Mutating a nanobody against molybdopterin-guanine dinucleotide biosynthesis protein A

The target is molybdopterin-guanine dinucleotide biosynthesis protein A from Cyanophyceae.

Target sequence: MLKDIIQVIPKENYKLYLNFEDNCEGVVDISQLVEFSGIFAPLQDLNYFQTVKVNPEWGTIYWSNGADLDSDVLYSVVISSSLDQ

Starting nanobody, numbered sequentially along the chain: QVQLVESGGGLVQAGGSLRLSCAVSGRTSSITAVGWFRQAPGKEREFVATIRWSRGNTLYADSVKGRFTISRDTAKNMVFLQMNSLKIEDTALYYCAVARLYSTGYRGYPENFAYWGQGTQVTVSS

The two are predicted to dock like this:
Amino acid sequence: MLKDIIQVIPKENYKLYLNFEDNCEGVVDISQLVEFSGIFAPLQDLNYFQTVKVNPEWGTIYWSNGADLDSDVLYSVVISSSLDQ
Amino acid sequence: QVQLVESGGGLVQAGGSLRLSCAVSGRTSSITAVGWFRQAPGKEREFVATIRWSRGNTLYADSVKGRFTISRDTAKNMVFLQMNSLKIEDTALYYCAVARLYSTGYRGYPENFAYWGQGTQVTVSS
Repeated sequence: MLKDIIQVIPKENYKLYLNFEDNCEGVVDISQLVEFSGIFAPLQDLNYFQTVKVNPEWGTIYWSNGADLDSDVLYSVVISSSLDQ
Repeated sequence: QVQLVESGGGLVQAGGSLRLSCAVSGRTSSITAVGWFRQAPGKEREFVATIRWSRGNTLYADSVKGRFTISRDTAKNMVFLQMNSLKIEDTALYYCAVARLYSTGYRGYPENFAYWGQGTQVTVSS
């Protein structure tokens, strides 16, 4: 399933609220998905983590240092969490 | 752990074409992007092209736009770089690379890439 992220809102700790173009929504814990190493290392700083933005061209989320996360992966995580409810 | 093997390099006259291949093996189920980079002797590694695995979105360095085409075969875990209208300045060692887990490699920063091949040499002569 290929859906663009249209909104990202940082939550407590390393969680992000995500809203997709089909109005699917959910909260994802980024610390459970990736290691904070390499280009992701600055994300350990919660103040920096919270600067995340939507890339409307590709429908992904990114941080200013170039770190990014694929919306199609994040959509799968949100959908899987929904179905477990 | 993924392994990457590039092939297809060689000697070609300016104006000619080559097609590079990159075979990706190992833990391939989480691939989100694959890119091509190049490095000439005495220079820093330079971004060439990247392809997003799920959607096929592509990004090209300005120096290769219109001449190079990146493509992928998700069933075979292969990535290709078709290089047309080659110039002497395209001479370099060409590497393929797999993006860090879940990154799309947007902007072509090498820091977004975690696994690298050994490279294949492309030499363009006049």

All structures and binding changes here are computed predictions, not measurements.

1. Q: Give a verdict on Y106V: tighter, looser, or same binding?

A: Looser, by prediction. The binder's Tyr106, in CDR3, lies against target Asn55 and Trp58 and hydrogen-bonds to Glu57. Valine touches target Trp58 and Asp68 but loses the other links, probably because it is short and has no hydroxyl. The starting design remains the baseline.

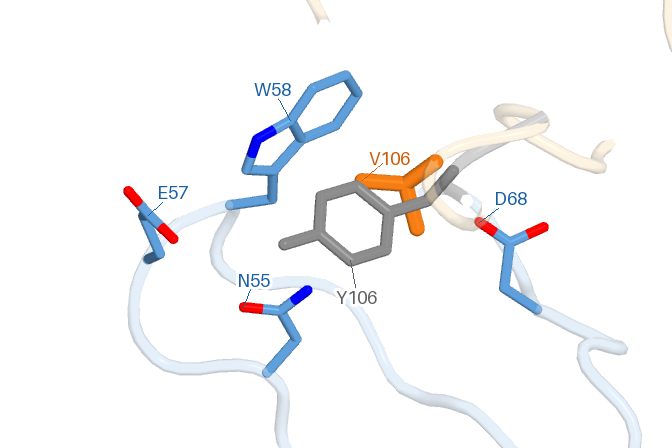
Y106V near target Asn55, Glu57, Trp58 and Asp68, with the old side chain gray, the new one orange and target residues blue. In every panel, a dashed line is a polar contact in that particular model; the discussion ignores those that don't recur across predictions.

2. Q: How does R52Y/R55H/N57L affect recognition of the target?

A: Predicted recognition suffers badly, and the binder cannot be placed reliably. In the baseline's CDR2, Arg52 forms salt bridges with target Asp70 and Asp72, Arg55 does so with target Asp4 and Asp72, and Asn57 touches target Trp58. Removing positive charge from this acidic patch is a likely cause, though no single mutation can be blamed.

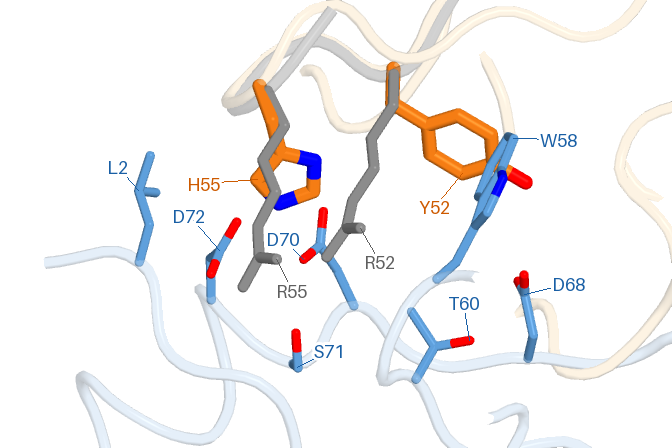
R52Y and R55H, overlaid on the earlier pose, near target Trp58, Asp70 and Asp72.

3. Q: Is the Y102N variant a stronger binder than the baseline?

A: Yes, it is predicted to be stronger. The binder's Tyr102, in CDR3, rests against target Leu33 and Val73. Asparagine keeps the Val73 contact and a backbone hydrogen bond to target Asp70, and adds a bond to the Leu33 backbone. A small amide seems to suit this spot because it can pair with the main chain. Y102N joins the baseline.

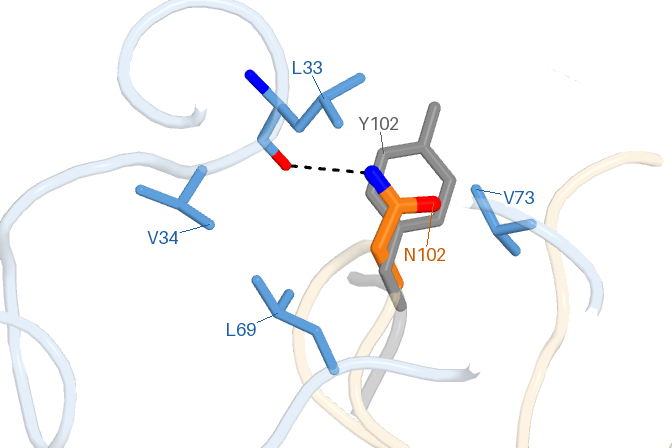
Y102N near target Leu33, Val34, Leu69 and Val73.

4. Q: True or false: with R52V/Y109T/E111Y, the binder no longer binds as well as the baseline.

A: True, it is expected to bind far less well, and no dependable complex emerges. Besides its salt bridges, binder Arg52 hydrogen-bonds to target Ser71 and the Trp58 backbone, which a valine side chain cannot do. In CDR3, Tyr109 touches target Ile39, Asn65 and Gly66, and Glu111 also meets Ile39. Any of these mutations could contribute.

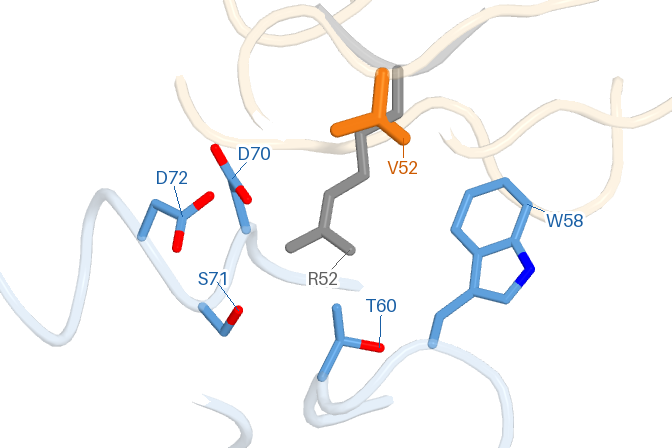
R52V near target Trp58, Asp70, Ser71 and Asp72.

5. Q: Does L101F favour binding or disfavour it?

A: The prediction disfavours it. Binder Leu101, in CDR3, only grazes target Leu33, Phe40 and Leu69. Phenylalanine reaches target Val34, Glu35 and Phe40, but binder Tyr106 loses its backbone bond to target Asp68. The larger ring may nudge the loop out of position.

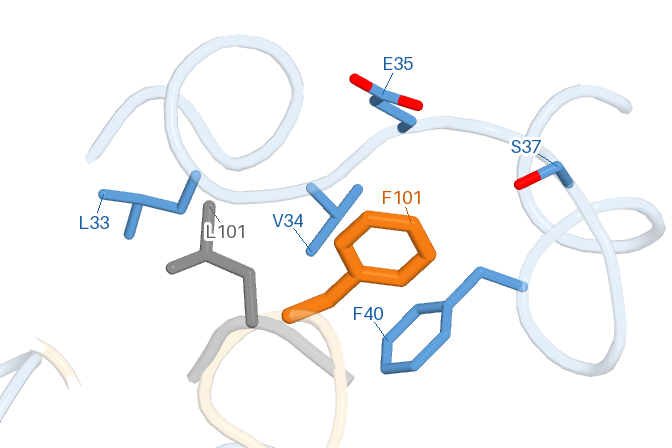
L101F near target Leu33, Val34, Glu35 and Phe40.

6. Q: Give a verdict on Y106I: tighter, looser, or same?

A: Much looser, as modelled. Isoleucine touches target Trp58 and Asp68 but lacks the tyrosine's hydrogen bonds to Glu57 and Asp68. Binder Arg100 also loses its bond to target Ser37. As with valine, greasy contact alone does not seem to replace the polar links in this loop.

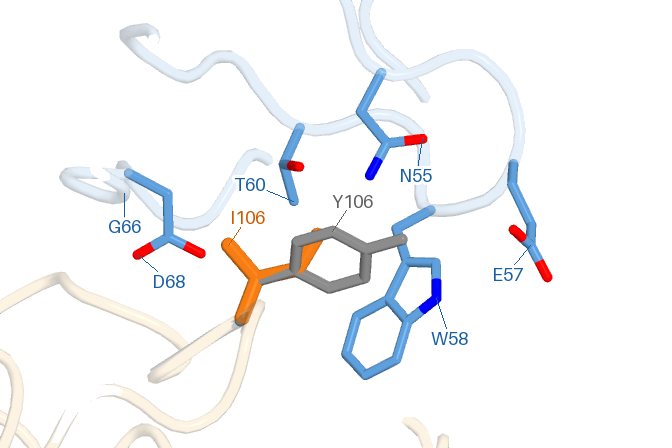
Y106I near target Asn55, Glu57, Trp58 and Asp68.

7. Q: What does R52Y/L101V/Y106L do to recognition?

A: Computed recognition falls sharply, with no trustworthy placement of the binder. The mutations remove Arg52's charge facing target Asp70 and Asp72, take away Tyr106's hydroxyl facing target Glu57, and shorten the lightly engaged Leu101. Their effects cannot be separated, although every candidate lacking Arg52 so far has fared similarly.

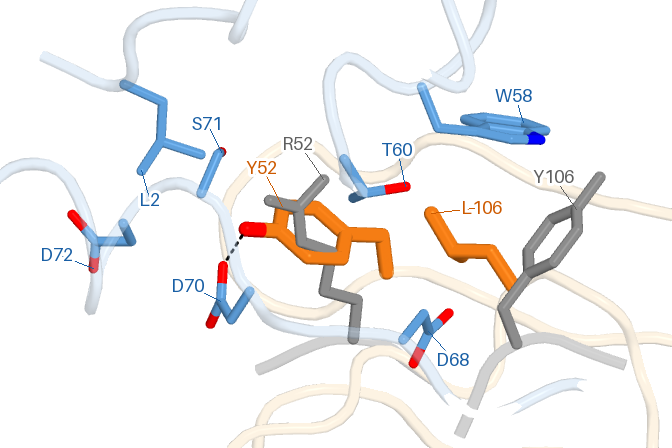
R52Y and Y106L near target Trp58, Asp68, Asp70 and Asp72.

8. Q: Is T58A/G105A/Y106I a stronger binder than the baseline?

A: Yes, stronger in the prediction. Binder Ala105 makes a backbone hydrogen bond to target Asp68, which glycine only brushed. Ile106 loses the bond to target Glu57 but keeps the Trp58 contact and its own backbone bond to Asp68. In CDR2, position 58 stays marginal, while Arg55 loses a bond to the target's Lys3 backbone.

Since Y106I alone scores poorly, one or both companions must matter. Alanine at 105 may steady the loop, but it is not tested alone. All three mutations enter the baseline.

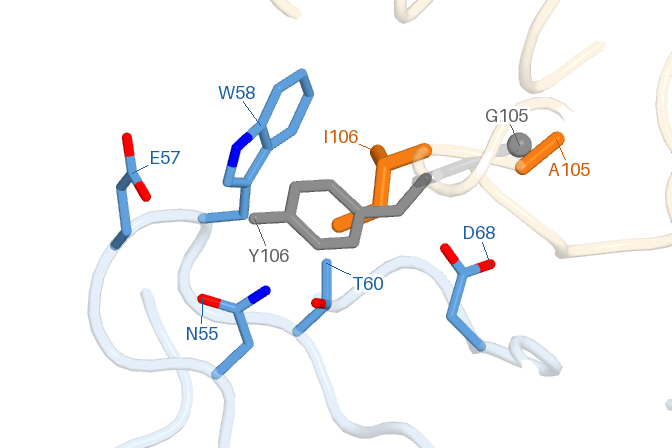
G105A and Y106I near target Glu57, Trp58 and Asp68.

9. Q: True or false: with L101P, the binder no longer binds as well as the baseline.

A: True, predicted binding weakens. Proline, like leucine, only skims target Leu33 and Phe40, and binder Asn112 loses contact with target Ile39. The direct contacts explain little, but proline's rigid backbone may reshape CDR3.

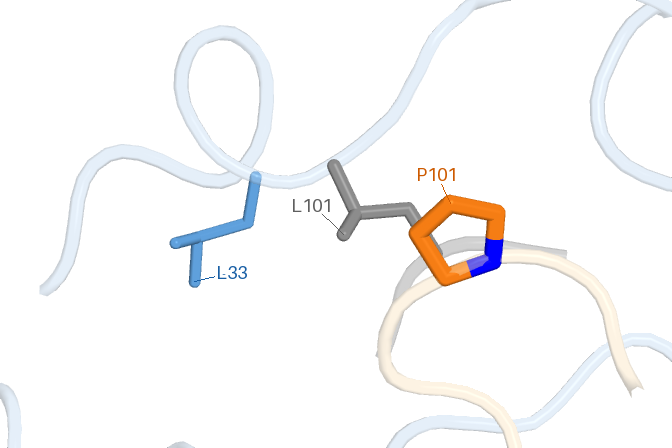
L101P near target Leu33.

10. Q: Does L101F favour or disfavour binding on the present baseline?

A: It strongly disfavours predicted binding. The ring again meets target Val34, Glu35 and Phe40, but binder Ala105 and Ile106 lose their backbone bonds to target Asp68, and binder Tyr109 leaves target Gly66. Extra local contact apparently comes at the expense of the rest of the loop.

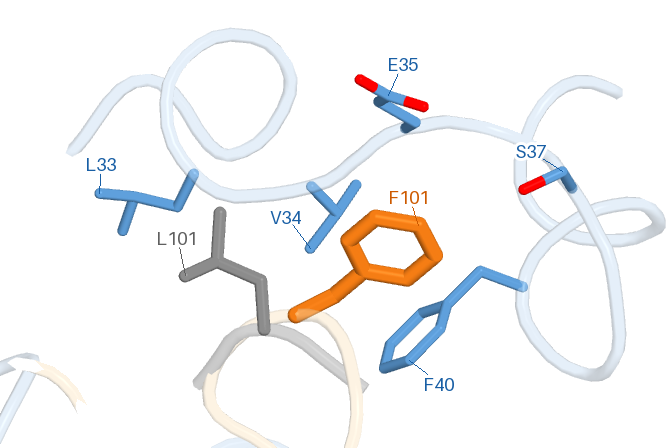
L101F near target Val34, Glu35, Ser37 and Phe40.

11. Q: Give a verdict on R55D/I106V/Y109T: tighter, looser, or same?

A: Far looser by computation, and the complex is too uncertain to read. Aspartate puts negative charge where binder Arg55 pairs with target Asp4 and Asp72. The other mutations shrink side chains that touch target Trp58 and Gly66. Repulsion is plausible, but this candidate does not isolate it.

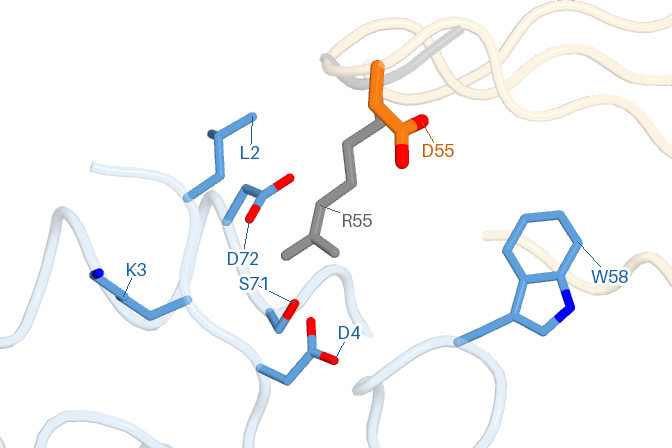
R55D, overlaid on the earlier pose, near target Leu2, Asp4 and Asp72.

12. Q: How does R55I affect recognition?

A: Predicted recognition suffers greatly, again without a credible binding position. Binder Arg55 lies against target Leu2 while bridging Asp4 and Asp72. Isoleucine could offer hydrophobic contact but no charge, so this lone mutation suggests that the salt bridges are important.

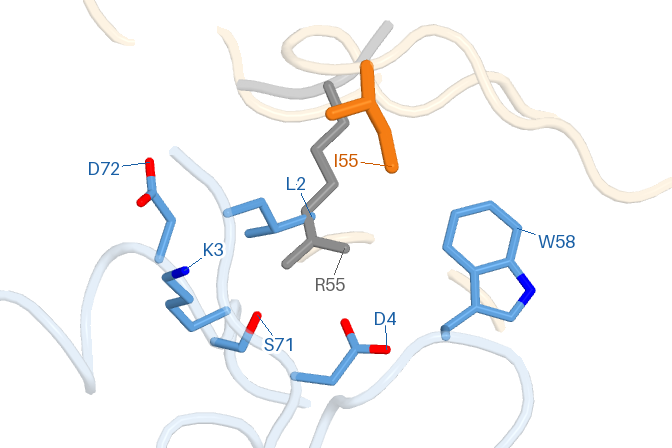
R55I near target Leu2, Lys3, Asp4 and Asp72.

13. Q: Is the T104I variant a stronger binder than the baseline?

A: Yes, it is modelled as stronger. This CDR3 position gives up threonine's side-chain hydrogen bond to target Asp68 but keeps the backbone bond and its contact with target Asp70. Isoleucine also reaches target Thr60, and Thr32 in the binder's CDR1 now meets Asp70. Fuller packing seems to outweigh the lost hydroxyl. T104I is carried forward.

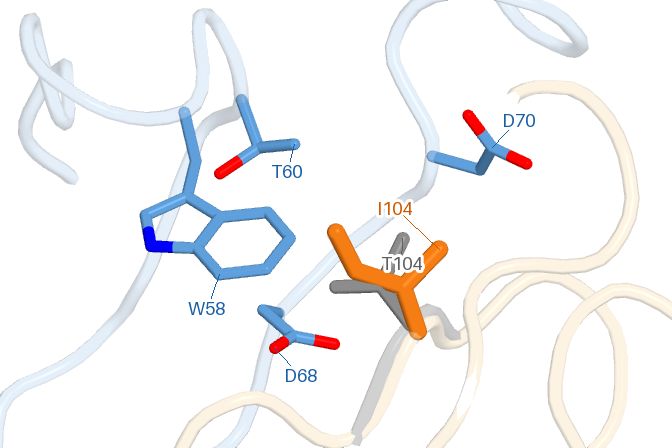
T104I near target Trp58, Thr60, Asp68 and Asp70.

14. Q: True or false: with N102F, the binder no longer binds as well as the baseline.

A: True, it is expected to bind less well. Phenylalanine touches target Leu33 and Val73, as the original tyrosine does, but cannot make asparagine's bond to the Leu33 backbone. Binder Thr32 and Ser103 also lose contact with target Asp70 and Phe40, respectively.

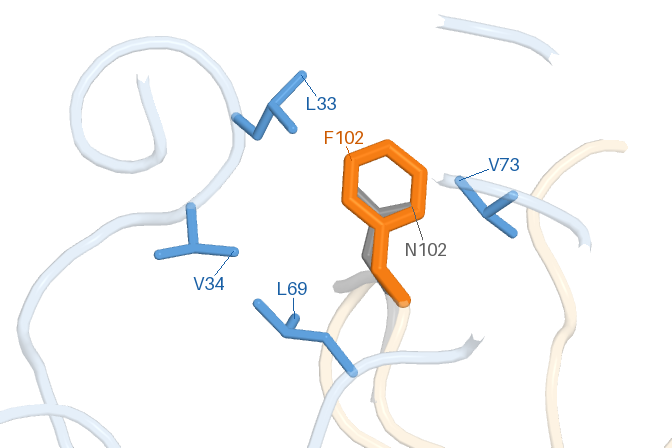
N102F near target Leu33, Val34, Leu69 and Val73.

15. Q: Does A58S favour binding or disfavour it?

A: Neither, it seems, as predicted binding is about the same. Both side chains at binder position 58 make only glancing contact with target Trp58, so the added hydroxyl appears to have little to do. The baseline keeps alanine.

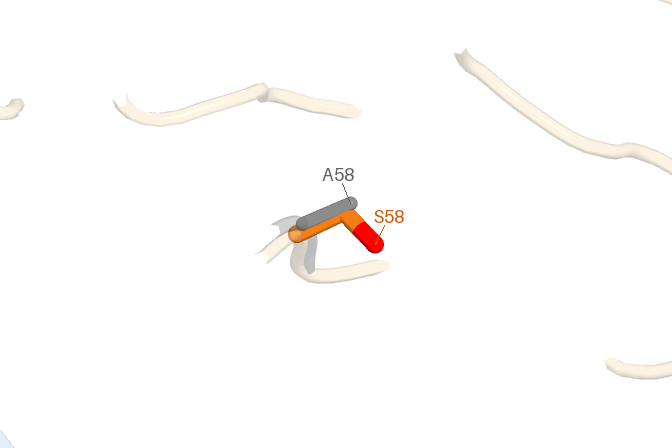
A58S, with no target residue close enough to be drawn.

16. Q: Give a verdict on R107E: tighter, looser, or same?

A: Much looser, by prediction. Either residue at this CDR3 position touches target Gly66, so the direct contact does not explain the drop. Elsewhere, binder Thr32, Arg100 and Ser103 lose their links to target Asp70, Ser37 and Phe40, respectively. Reversing a charge near an acidic surface may unsettle the loop.

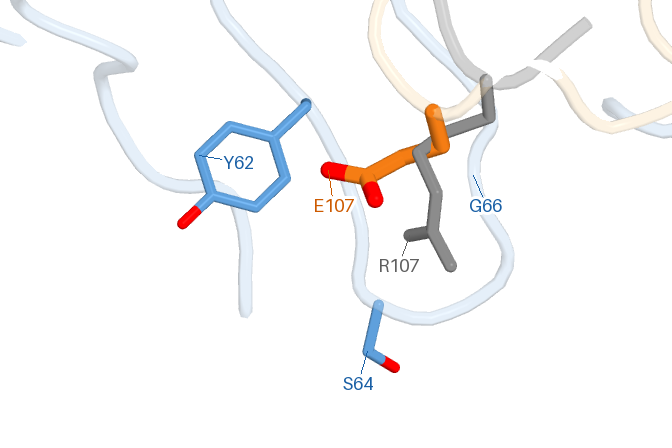
R107E near target Tyr62, Ser64 and Gly66.

17. Q: What does N102I do to recognition?

A: Modelled recognition suffers badly. Isoleucine contacts target Leu33, Val34, Leu69 and Val73 and keeps the backbone bond to Asp70. However, the bond to the Leu33 backbone goes, as does binder Thr32's contact with Asp70. Despite its hydrophobic neighbours, the position seems to prefer a small polar group.

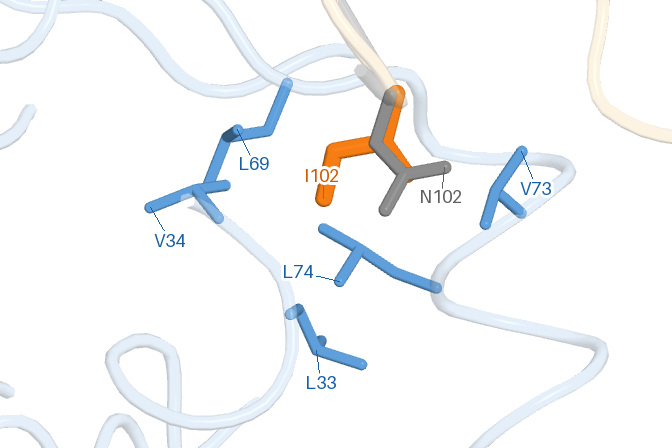
N102I near target Leu33, Val34, Leu69 and Val73.

The best design overall is candidate 13, carrying T58A/Y102N/T104I/G105A/Y106I. Its interface is confidently modelled, and it is predicted to bind far better than the starting nanobody.

Final sequence: QVQLVESGGGLVQAGGSLRLSCAVSGRTSSITAVGWFRQAPGKEREFVATIRWSRGNALYADSVKGRFTISRDTAKNMVFLQMNSLKIEDTALYYCAVARLNSIAIRGYPENFAYWGQGTQVTVSS

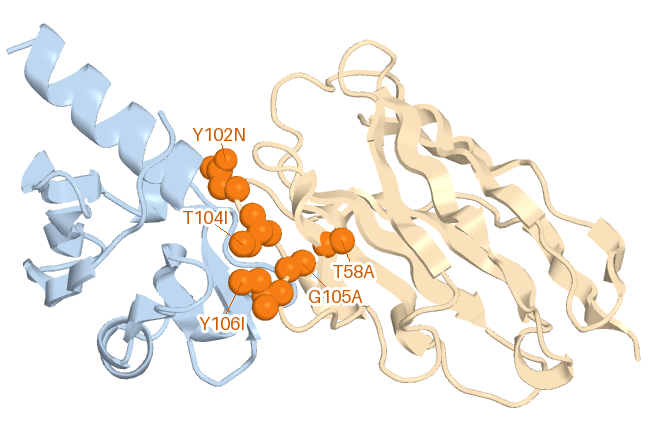
The final complex, with the target pale blue, the binder pale orange and side chains that differ from the start as orange spheres.

The predictions favour a binder that meets the target's acidic patch of Asp4, Asp70 and Asp72 with arginines at CDR2 positions 52 and 55. The evidence is direct for Arg55, while Arg52 is only ever changed alongside other residues.

In CDR3, they favour asparagine at 102, bonding to the target's Leu33 backbone, and isoleucine at 104, reaching target Thr60. The backbone of binder residues 104 to 106 should stay bonded to target Asp68. Position 106, against target Trp58, does better as tyrosine than as valine or isoleucine when changed alone, and isoleucine is favoured only in the company of Ala58 and Ala105. Binder position 58 accepts alanine or serine.

The predictions argue against removing the CDR2 charges, putting glutamate at 107, replacing Leu101 with phenylalanine or proline, and placing bulky hydrophobic residues at 102. Added contact appears to help only when the loop's other links to the target survive.